Ranking nanobody variants against a Campylobacterota hydrolase-domain protein

The target is an AB hydrolase-1 domain-containing protein from Campylobacterota, possibly just one domain of it.

Target sequence: MRYFNGFSLRGEEGFFSEWLVGSELCVVGFSYGAQQALEYVHATSKRVDRLILLSPAFFQMQKSSFIRAQLRYFEADKTAYTTQFLQNAAYPSTVDLEPYLQMGSKEELESLLTYRWEKEKIEEIRQRGTVIEVFLGSEDKIIDAEKAFEFFSDIATCYWLKGAGHLLLK

Starting nanobody (VHH): QLQLVESGGGLVQAGGSLRLSCTASGSSSLMGWFRQGPGKEREFVAVIFWETGSTYYVDSVKGRFTISRDNAKNTLYLQMNSLKSEDTAVYYCAALTGNLFFFFEYWGKGTRVTVSS

A model of the two together, with the target as the first chain:
């Protein structure tokens, strides 16, 4: 199994163990890591049976003013920004993400906020025989989970977890 | 349900000073000042991270304006020195209670600052 981490995180994959498959043919990405997982699977010639997208970072409906504001706040105080981001990611659970913190860069944050999901690219992966699964929490405070569900529901198998947040925990 | 009430606006001559205040009815994680001049879009002025005190300013006000807070009074301040005619605007207090991935959620009604030449 290949796992791609969320922004400013390392070692968090254990939270998703219920949905993970211990196979070398499984690729998994959480949040920012979901974008990287998709790009990896699209570019590889290796066989991939399953691509799992956990709370994929989905911001393409946001205006450039939103993106500039996030980058401004991050530059002003990277630690305070990231601490609040991790608290929002853990909501509504009481999980403490501090042990999993690995501070990300402004360049990584800009990349995740400006990434554009393309249905044609996702369909190309499906045509190769890869099963694509998307997990979304109804209480997600990082992404607009409803907009993400609308986008992915006709091109992947989507699981809607009522009461769960960005970590897919209650 | 966070309420923000600005005060301290008024008429001032160029080169003068004003201090704006904003009293909040509860806690927030990020507060800031925005302004909207005649016929212009609302623009960012300054923000402060409430717990750390870290600040950020738009370039046009650096060295002239100082954002600060009083934790005990839940009050945000903007000290405006060396005022120029282009600083004429309605100044808005804004707050974000915990979700940095959204725009500022709460806004005051604004206080008018007029800088005469």
């Amino acid at each position: 199994m290949r796992y791609f981490n969320g922004f400013s995180l390392r070692g968090e994959e254990g939270f998703f163990s219920e949905w993970l498959v211990g196979s070398e043919l499984c690729v998994v990405g959480f949040s920012y890591g979901a974008q990287q997982a998709l790009e990896y699977v699209h570019a590889t010639s290796k066989r991939v049976d399953r691509l799992i997208l956990l709370s994929p970072a989905f911001f393409q409906m946001q205006k450039s003013s939103f993106i500039r504001a996030q980058l401004r706040y991050f530059e002003a105080d990277k630690t305070a920004y990231t601490t609040q981001f991790l608290q929002n990611a853990a909501y509504p659970s009481t999980v403490d993400l501090e042990p999993y913190l690995q501070m990300g860069s402004k360049e990584e944050l800009e990349s995740l906020l400006t990434y554009r999901w393309e249905k044609e690219k996702i369909e190309e992966i499906r045509q190769r025989g890869t099963v694509i699964e998307v997990f979304l929490g109804s209480e997600d405070k990082i992404i607009d989970a409803e907009k993400a569900f609308e986008f992915f529901s006709d091109i992947a198998t989507c699981y809607w977890l009522k009461g769960a947040g960005h970590l897919l925990l209650k | 349900q966070l309420q923000l009430v600005e005060s301290g606006g008024g008429l001032v001559q160029a080169g003068g000073s004003l201090r704006l205040s904003c009293t909040a009815s509860g806690s927030s994680s990020l507060m800031g000042w925005f302004r909207q001049g005649p016929g212009k879009e609302r623009e960012f002025v300054a923000v402060i991270f409430w717990e750390t005190g870290s600040t950020y300013y738009v370039d046009s006000v650096k060295g002239r304006f100082t954002i600060s807070r009083d934790n005990a009074k839940n009050t945000l301040y903007l000290q405006m020195n060396s005022l120029k005619s282009e600083d004429t605007a309605v100044y808005y207090c804004a707050a974000l209670t915990g979700n940095l991935f959204f725009f500022f959620e709460y806004w005051g009604k604004g206080t008018r600052v007029t800088v005469s030449s």

The site is mostly helical, taking in target residues F66, Q70, R72, Y73, E75, A76, A80, Y81, Q84, F85 and N88, while loops supply F59, D77, K141 and I142. Numbering runs sequentially along each chain and follows no antibody scheme. All structures and outcomes here are predictions from building and scoring modelled interfaces, and none is measured.

At the start, binder residues L30, V47, F49 and F104 gather around target Y73, while binder T52 and S54 hydrogen-bond to target D77. Every mutation is made in the binder, and each mutant is built from and compared with the best design so far, the incumbent.

The first mutant combines S to T at position 29, L to V at 30, F to V at 101 and F to H at 104, and it ranks worse. In the incumbent, L30 and F104 lie against target Y73, and F101 sits among target F59, Y81, F85 and I142. The mutant cannot be placed reliably. Lost hydrophobic surface is a plausible cause, but no single mutation can be blamed.

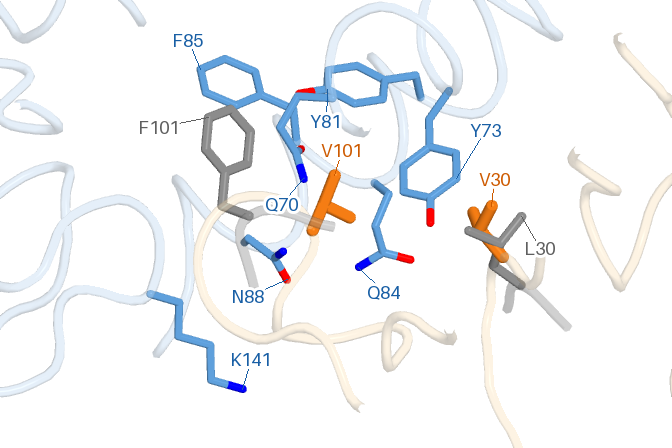
F to V at 101 and L to V at 30 near target Y73, Y81 and F85, with old side chains gray, new ones orange and target residues blue. Dashes in these pictures mark polar contacts in a single prediction; the text counts only contacts that most of the models share.

S to T at position 54 is disfavored by the calculation. The serine rests against target D77 and hydrogen-bonds to it. Threonine keeps the hydroxyl but adds a methyl group, so crowding may be the problem, although its position is too uncertain to confirm this.

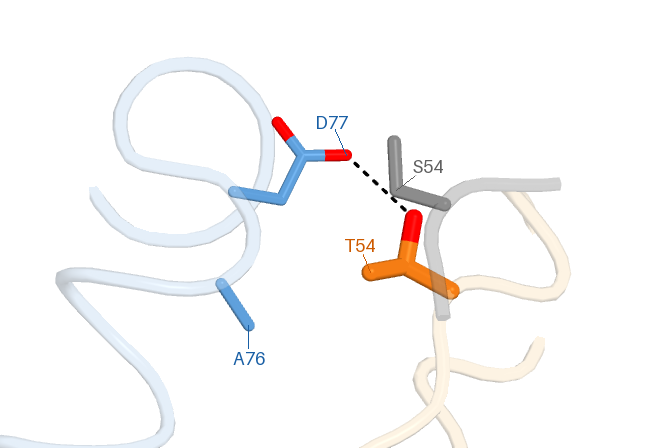
S to T at 54, beside target A76 and D77.

Together, S to L at position 29, G to N at 98, N to H at 99 and F to H at 102 are inferior by the score. The backbone of G98 hydrogen-bonds to target Q84 and N88, and N99 to target N88 and the K141 backbone. The mutations may disturb this network, but there is no dependable model of the new interface.

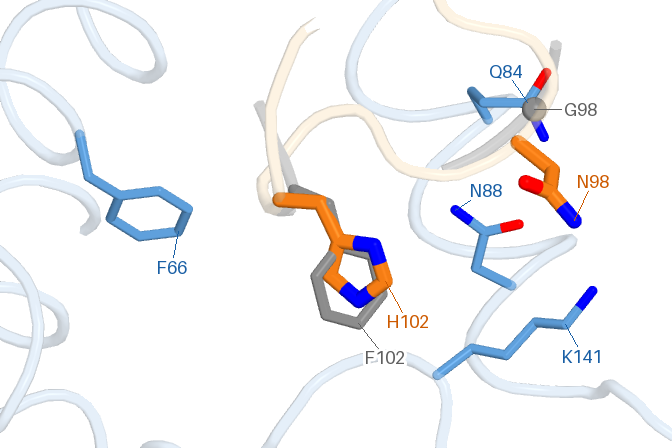
F to H at 102 and G to N at 98, laid onto the incumbent's pose near target F66, Q84, N88 and K141.

F to L at position 102 ranks worse. The phenylalanine only grazes target F66 and Q70, and the mutant has no trustworthy placement, so the contacts do not explain the loss.

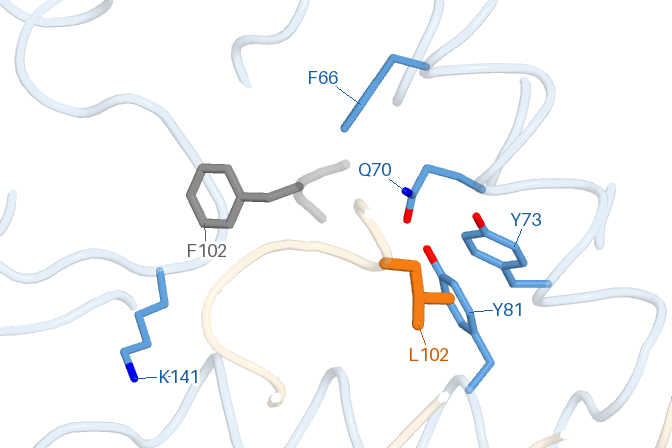
F to L at 102, overlaid on the incumbent's pose with target F66, Q70 and Y73.

The calculation disfavors G to D at position 98 paired with F to T at 101. A charge arrives where the binder's backbone meets target Q84 and N88, and a small polar group replaces the ring in the hydrophobic patch. Either could hurt, and the resulting complex is uncertain.

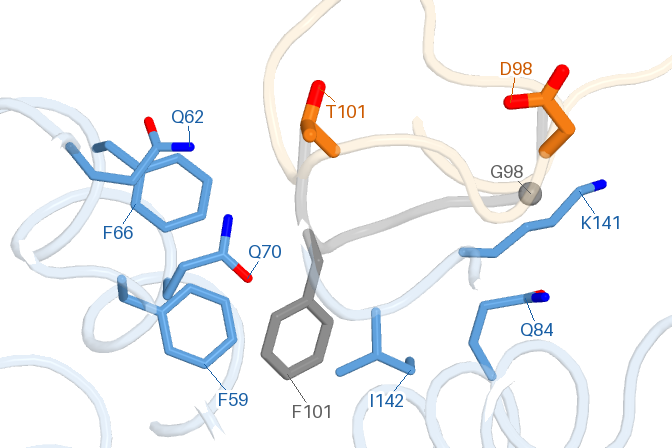
F to T at 101 and G to D at 98, superimposed on the incumbent's pose near target F59, Q84 and I142.

G to H at position 98 is inferior by the score. No convincing arrangement replaces the glycine's backbone hydrogen bonds to target Q84 and N88. Glycine allows close approach and unusual backbone angles, which may be why the mutants carrying asparagine, aspartate or histidine here all fall behind.

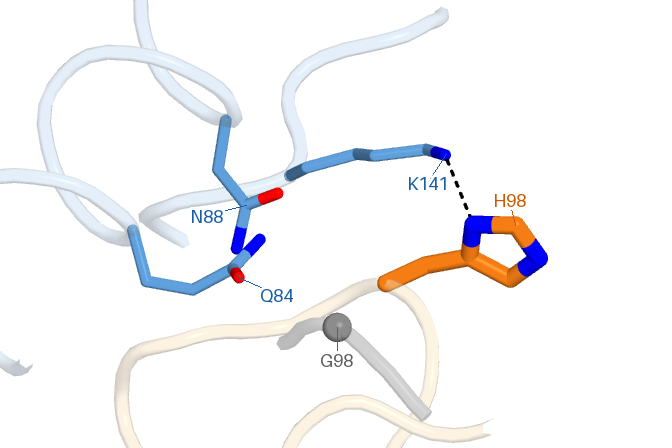
G to H at 98, with target Q84, N88 and K141.

F to W at position 49 ranks better and becomes the incumbent. Tryptophan keeps the phenylalanine's contacts with target Y73, A76, D77 and A80, extends to Y81 and Q84, and hydrogen-bonds to the Y73 backbone. The gain probably reflects both the broader ring and its NH donor, which phenylalanine lacks.

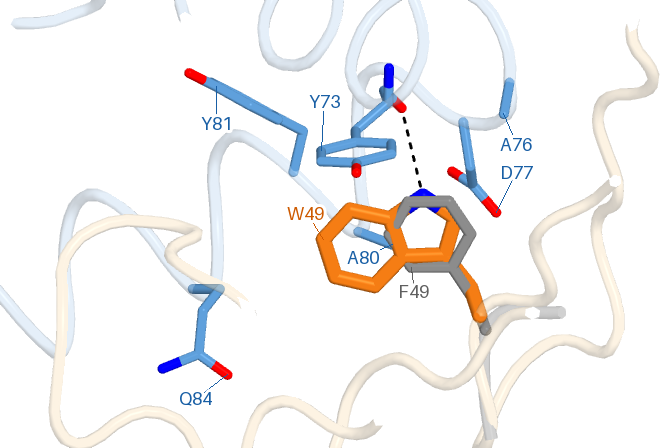
F to W at 49, among target Y73, A76, D77, A80, Y81 and Q84.

F to W at position 104 ranks worse. Tryptophan stays against target Y73 and adds a hydrogen bond to it. Elsewhere, binder N99 gains a bond to the target K141 backbone, absent from the current incumbent, and binder F101 reaches target Q70. These gains leave the outcome unexplained, and show that more contacts need not mean a better design.

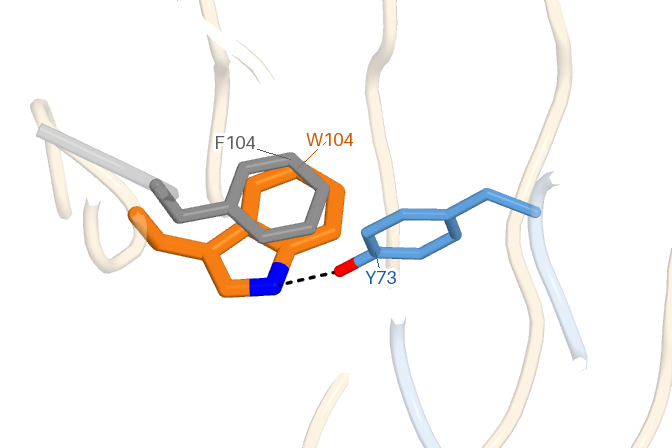
F to W at 104, next to target Y73.

S to F at position 54 is strongly disfavored by the calculation. A bulky ring replaces the hydroxyl that bonds to target D77, and the binder is no longer placed with confidence. As with threonine, there may be too little room.

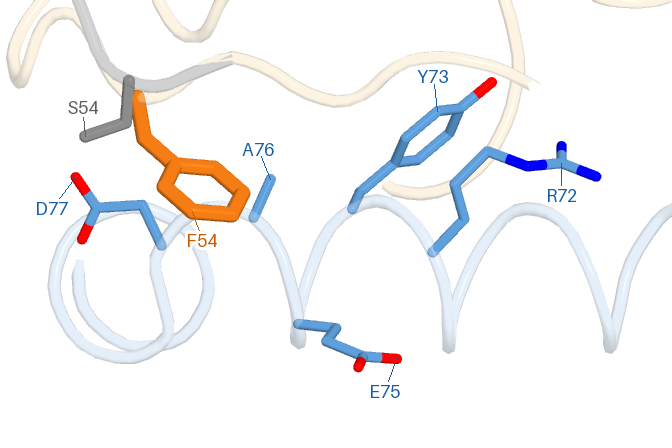
S to F at 54, laid onto the incumbent's pose near target E75, A76 and D77.

A mutant with W to Y at position 49, T to E at 52, S to Y at 54 and F to Y at 101 ranks far worse. Its contacts cannot be read reliably, and there are several suspects. It gives up the tryptophan, puts negative charge and bulk near the acidic target D77, and brings a hydroxyl to the hydrophobic patch around target F85.

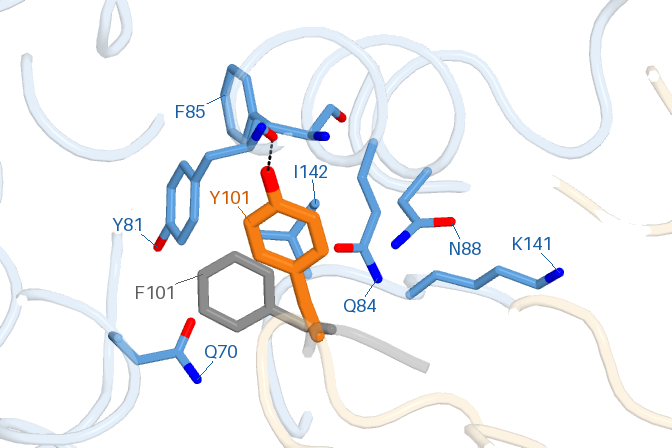
F to Y at 101, with target Y81, F85 and I142.

Combining L to F at position 30, S to E at 54, Y to L at 56 and F to W at 101 is far inferior by the score. The side chains facing target Y73 and F85 grow, the ring lying along target R72, E75 and A76 goes, and glutamate may repel target D77. The modelled complex is unreliable, and these effects cannot be separated.

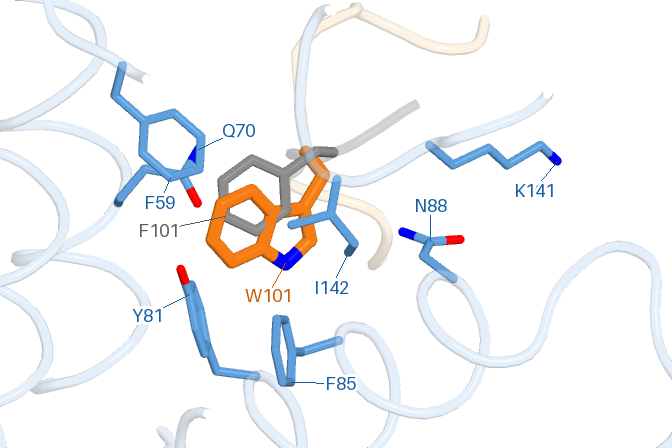
F to W at 101, with target F59, Y81, F85 and I142.

S to G at position 54 is favored by the calculation and is carried forward. Glycine loses the hydrogen bond to target D77 and only brushes that residue and A76, while binder F101 gains contact with target Q70. Small size or backbone freedom seems to matter more here than the hydrogen bond.

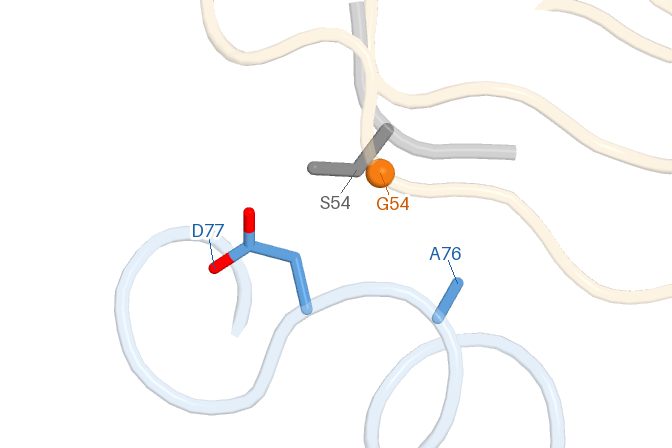
S to G at 54, beside target A76 and D77.

L to V at position 30, this time alone, ranks far worse. Leucine leans on target Y73, whereas the valine mutant has no clear placement. Valine is also hydrophobic, but it is shorter and branches nearer the backbone, so it may fail to reach the ring.

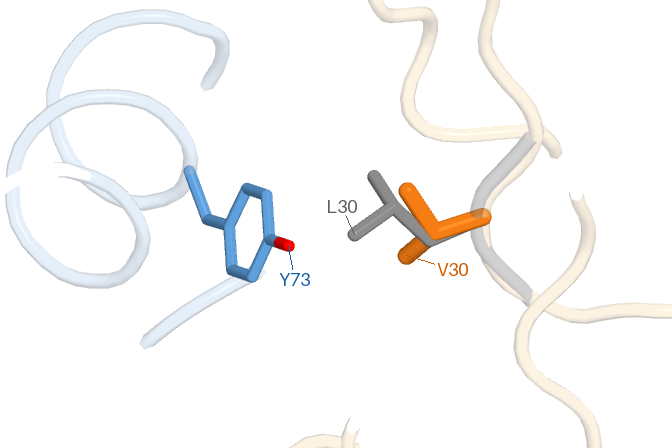
L to V at 30, overlaid on the incumbent's pose beside target Y73.

T to S at position 55 with Y to P at 56 is heavily disfavored by the calculation. Position 55 keeps its faint contact with target A76. Proline still meets target R72 and A76 but loses E75, and binder F101 loses its packing against target F66. Proline is the likelier cause, since it removes an aromatic ring and restricts the backbone, but it is not tested alone.

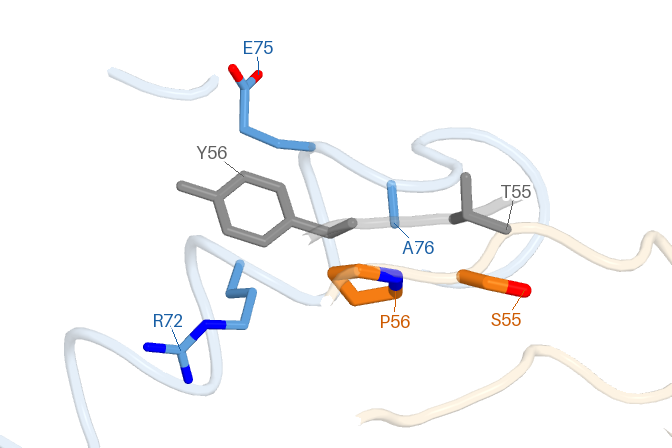
Y to P at 56 and T to S at 55, with target R72, E75 and A76.

S to L at position 29 with F to I at 102 is superior by the score, and both enter the incumbent. Leucine settles against target Q84, which serine only skims. Isoleucine lightly touches target F66, where F102 by now has no stable contact. Binder T52 and F103 lose their packing against target D77 and F66, respectively. The leucine's longer reach may help, but the credit belongs to the pair.

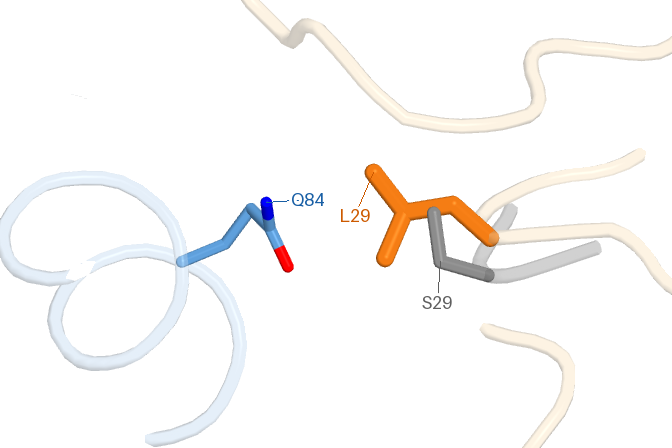
S to L at 29, next to target Q84.

L to I at position 100 ranks about the same, so leucine stays. Both isomers hydrogen-bond through the backbone to target Q70 and contact Y81 and Q84. Isoleucine loses target Y73 and F85, and binder F101 loses target F59 and F66, while binder L96 gains target Y73. The preserved contacts may be the ones that matter most at this position.

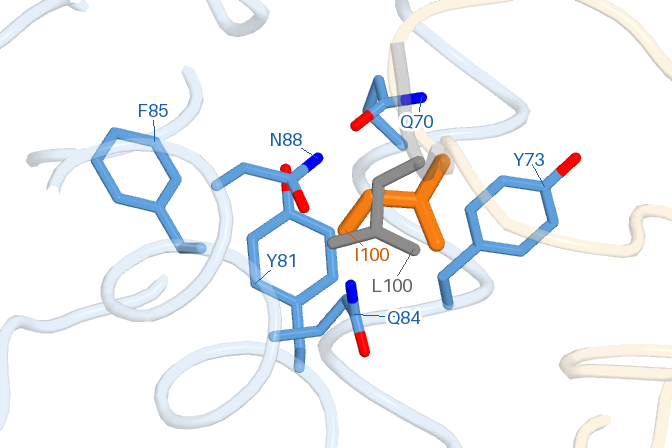
L to I at 100, among target Q70, Y73, Y81, Q84 and F85.

G to R at position 54 is far inferior by the score. Arginine might be expected to pair with the nearby target D77, yet no credible complex emerges. The result fits the inference that this position has little space, even for a complementary charge.

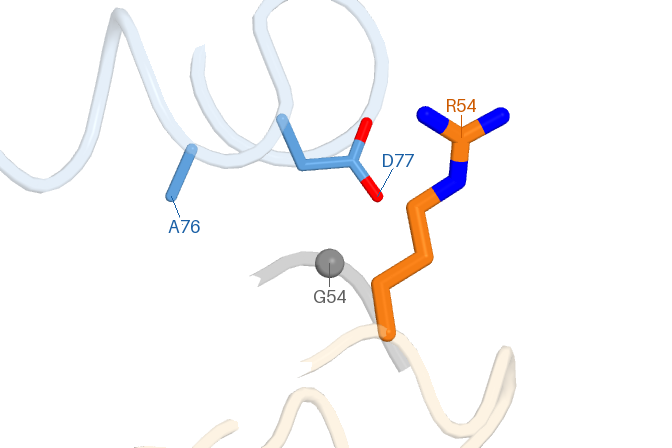
G to R at 54, beside target A76 and D77.

A mutant with S to T at position 28, T to S at 55, I to V at 102 and F to D at 103 ranks better, and all four are kept. S55 forms a backbone-to-backbone hydrogen bond with target A76, which the threonine hardly touches, and binder L96 comes against target Y73. Position 28 has no lasting contact before or after, and V102 and D103 only graze target F66. The new bond may contribute, but no mutation is isolated.

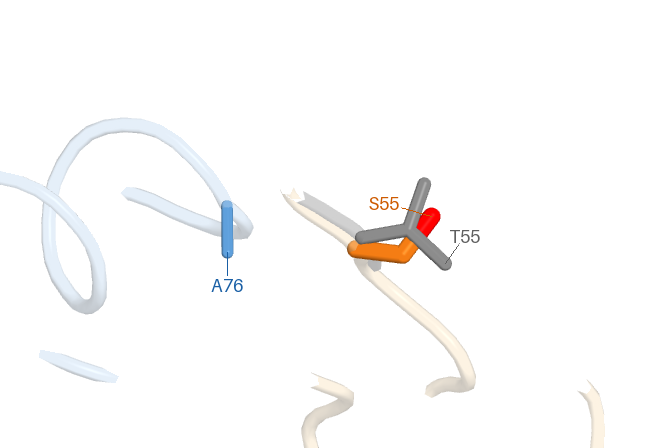
T to S at 55, next to target A76.

This mutant is the overall best, ranking far better than the start and with a confidently predicted interface. It differs from the start by carrying T28, L29, W49, G54, S55, V102 and D103.

Final sequence: QLQLVESGGGLVQAGGSLRLSCTASGSTLLMGWFRQGPGKEREFVAVIWWETGGSYYVDSVKGRFTISRDNAKNTLYLQMNSLKSEDTAVYYCAALTGNLFVDFEYWGKGTRVTVSS

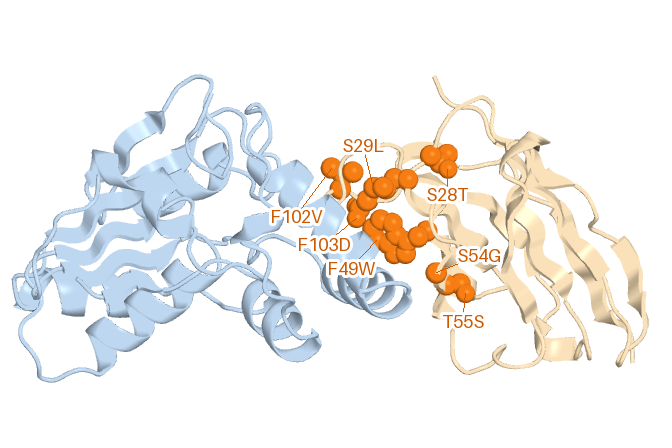
The whole final complex, with the target pale blue, the binder pale orange and the side chains that differ from the start as orange spheres.

The predictions favor a binder that surrounds target Y73 with hydrophobic side chains at positions 30, 47, 49, 96, 100 and 104. Shape matters within that group: leucine is preferred to valine at 30, tryptophan to phenylalanine at 49, and phenylalanine to tryptophan at 104, while 100 accepts leucine or isoleucine. Binder F101 covers the patch formed by target F59, F66, F85 and I142, binder Y56 lies along target R72, E75 and A76, and binder L29 meets target Q84, although these positions are varied only in combinations.

The favored design also hydrogen-bonds from T52 to target D77, and from its backbone at 55, 98 and 100 to target A76, Q84 and Q70, respectively. Glycine is the preferred residue at 54 and 98. The calculations argue against adding bulk at either of those positions or shortening L30 and, less directly, against proline at 56 or replacing F101.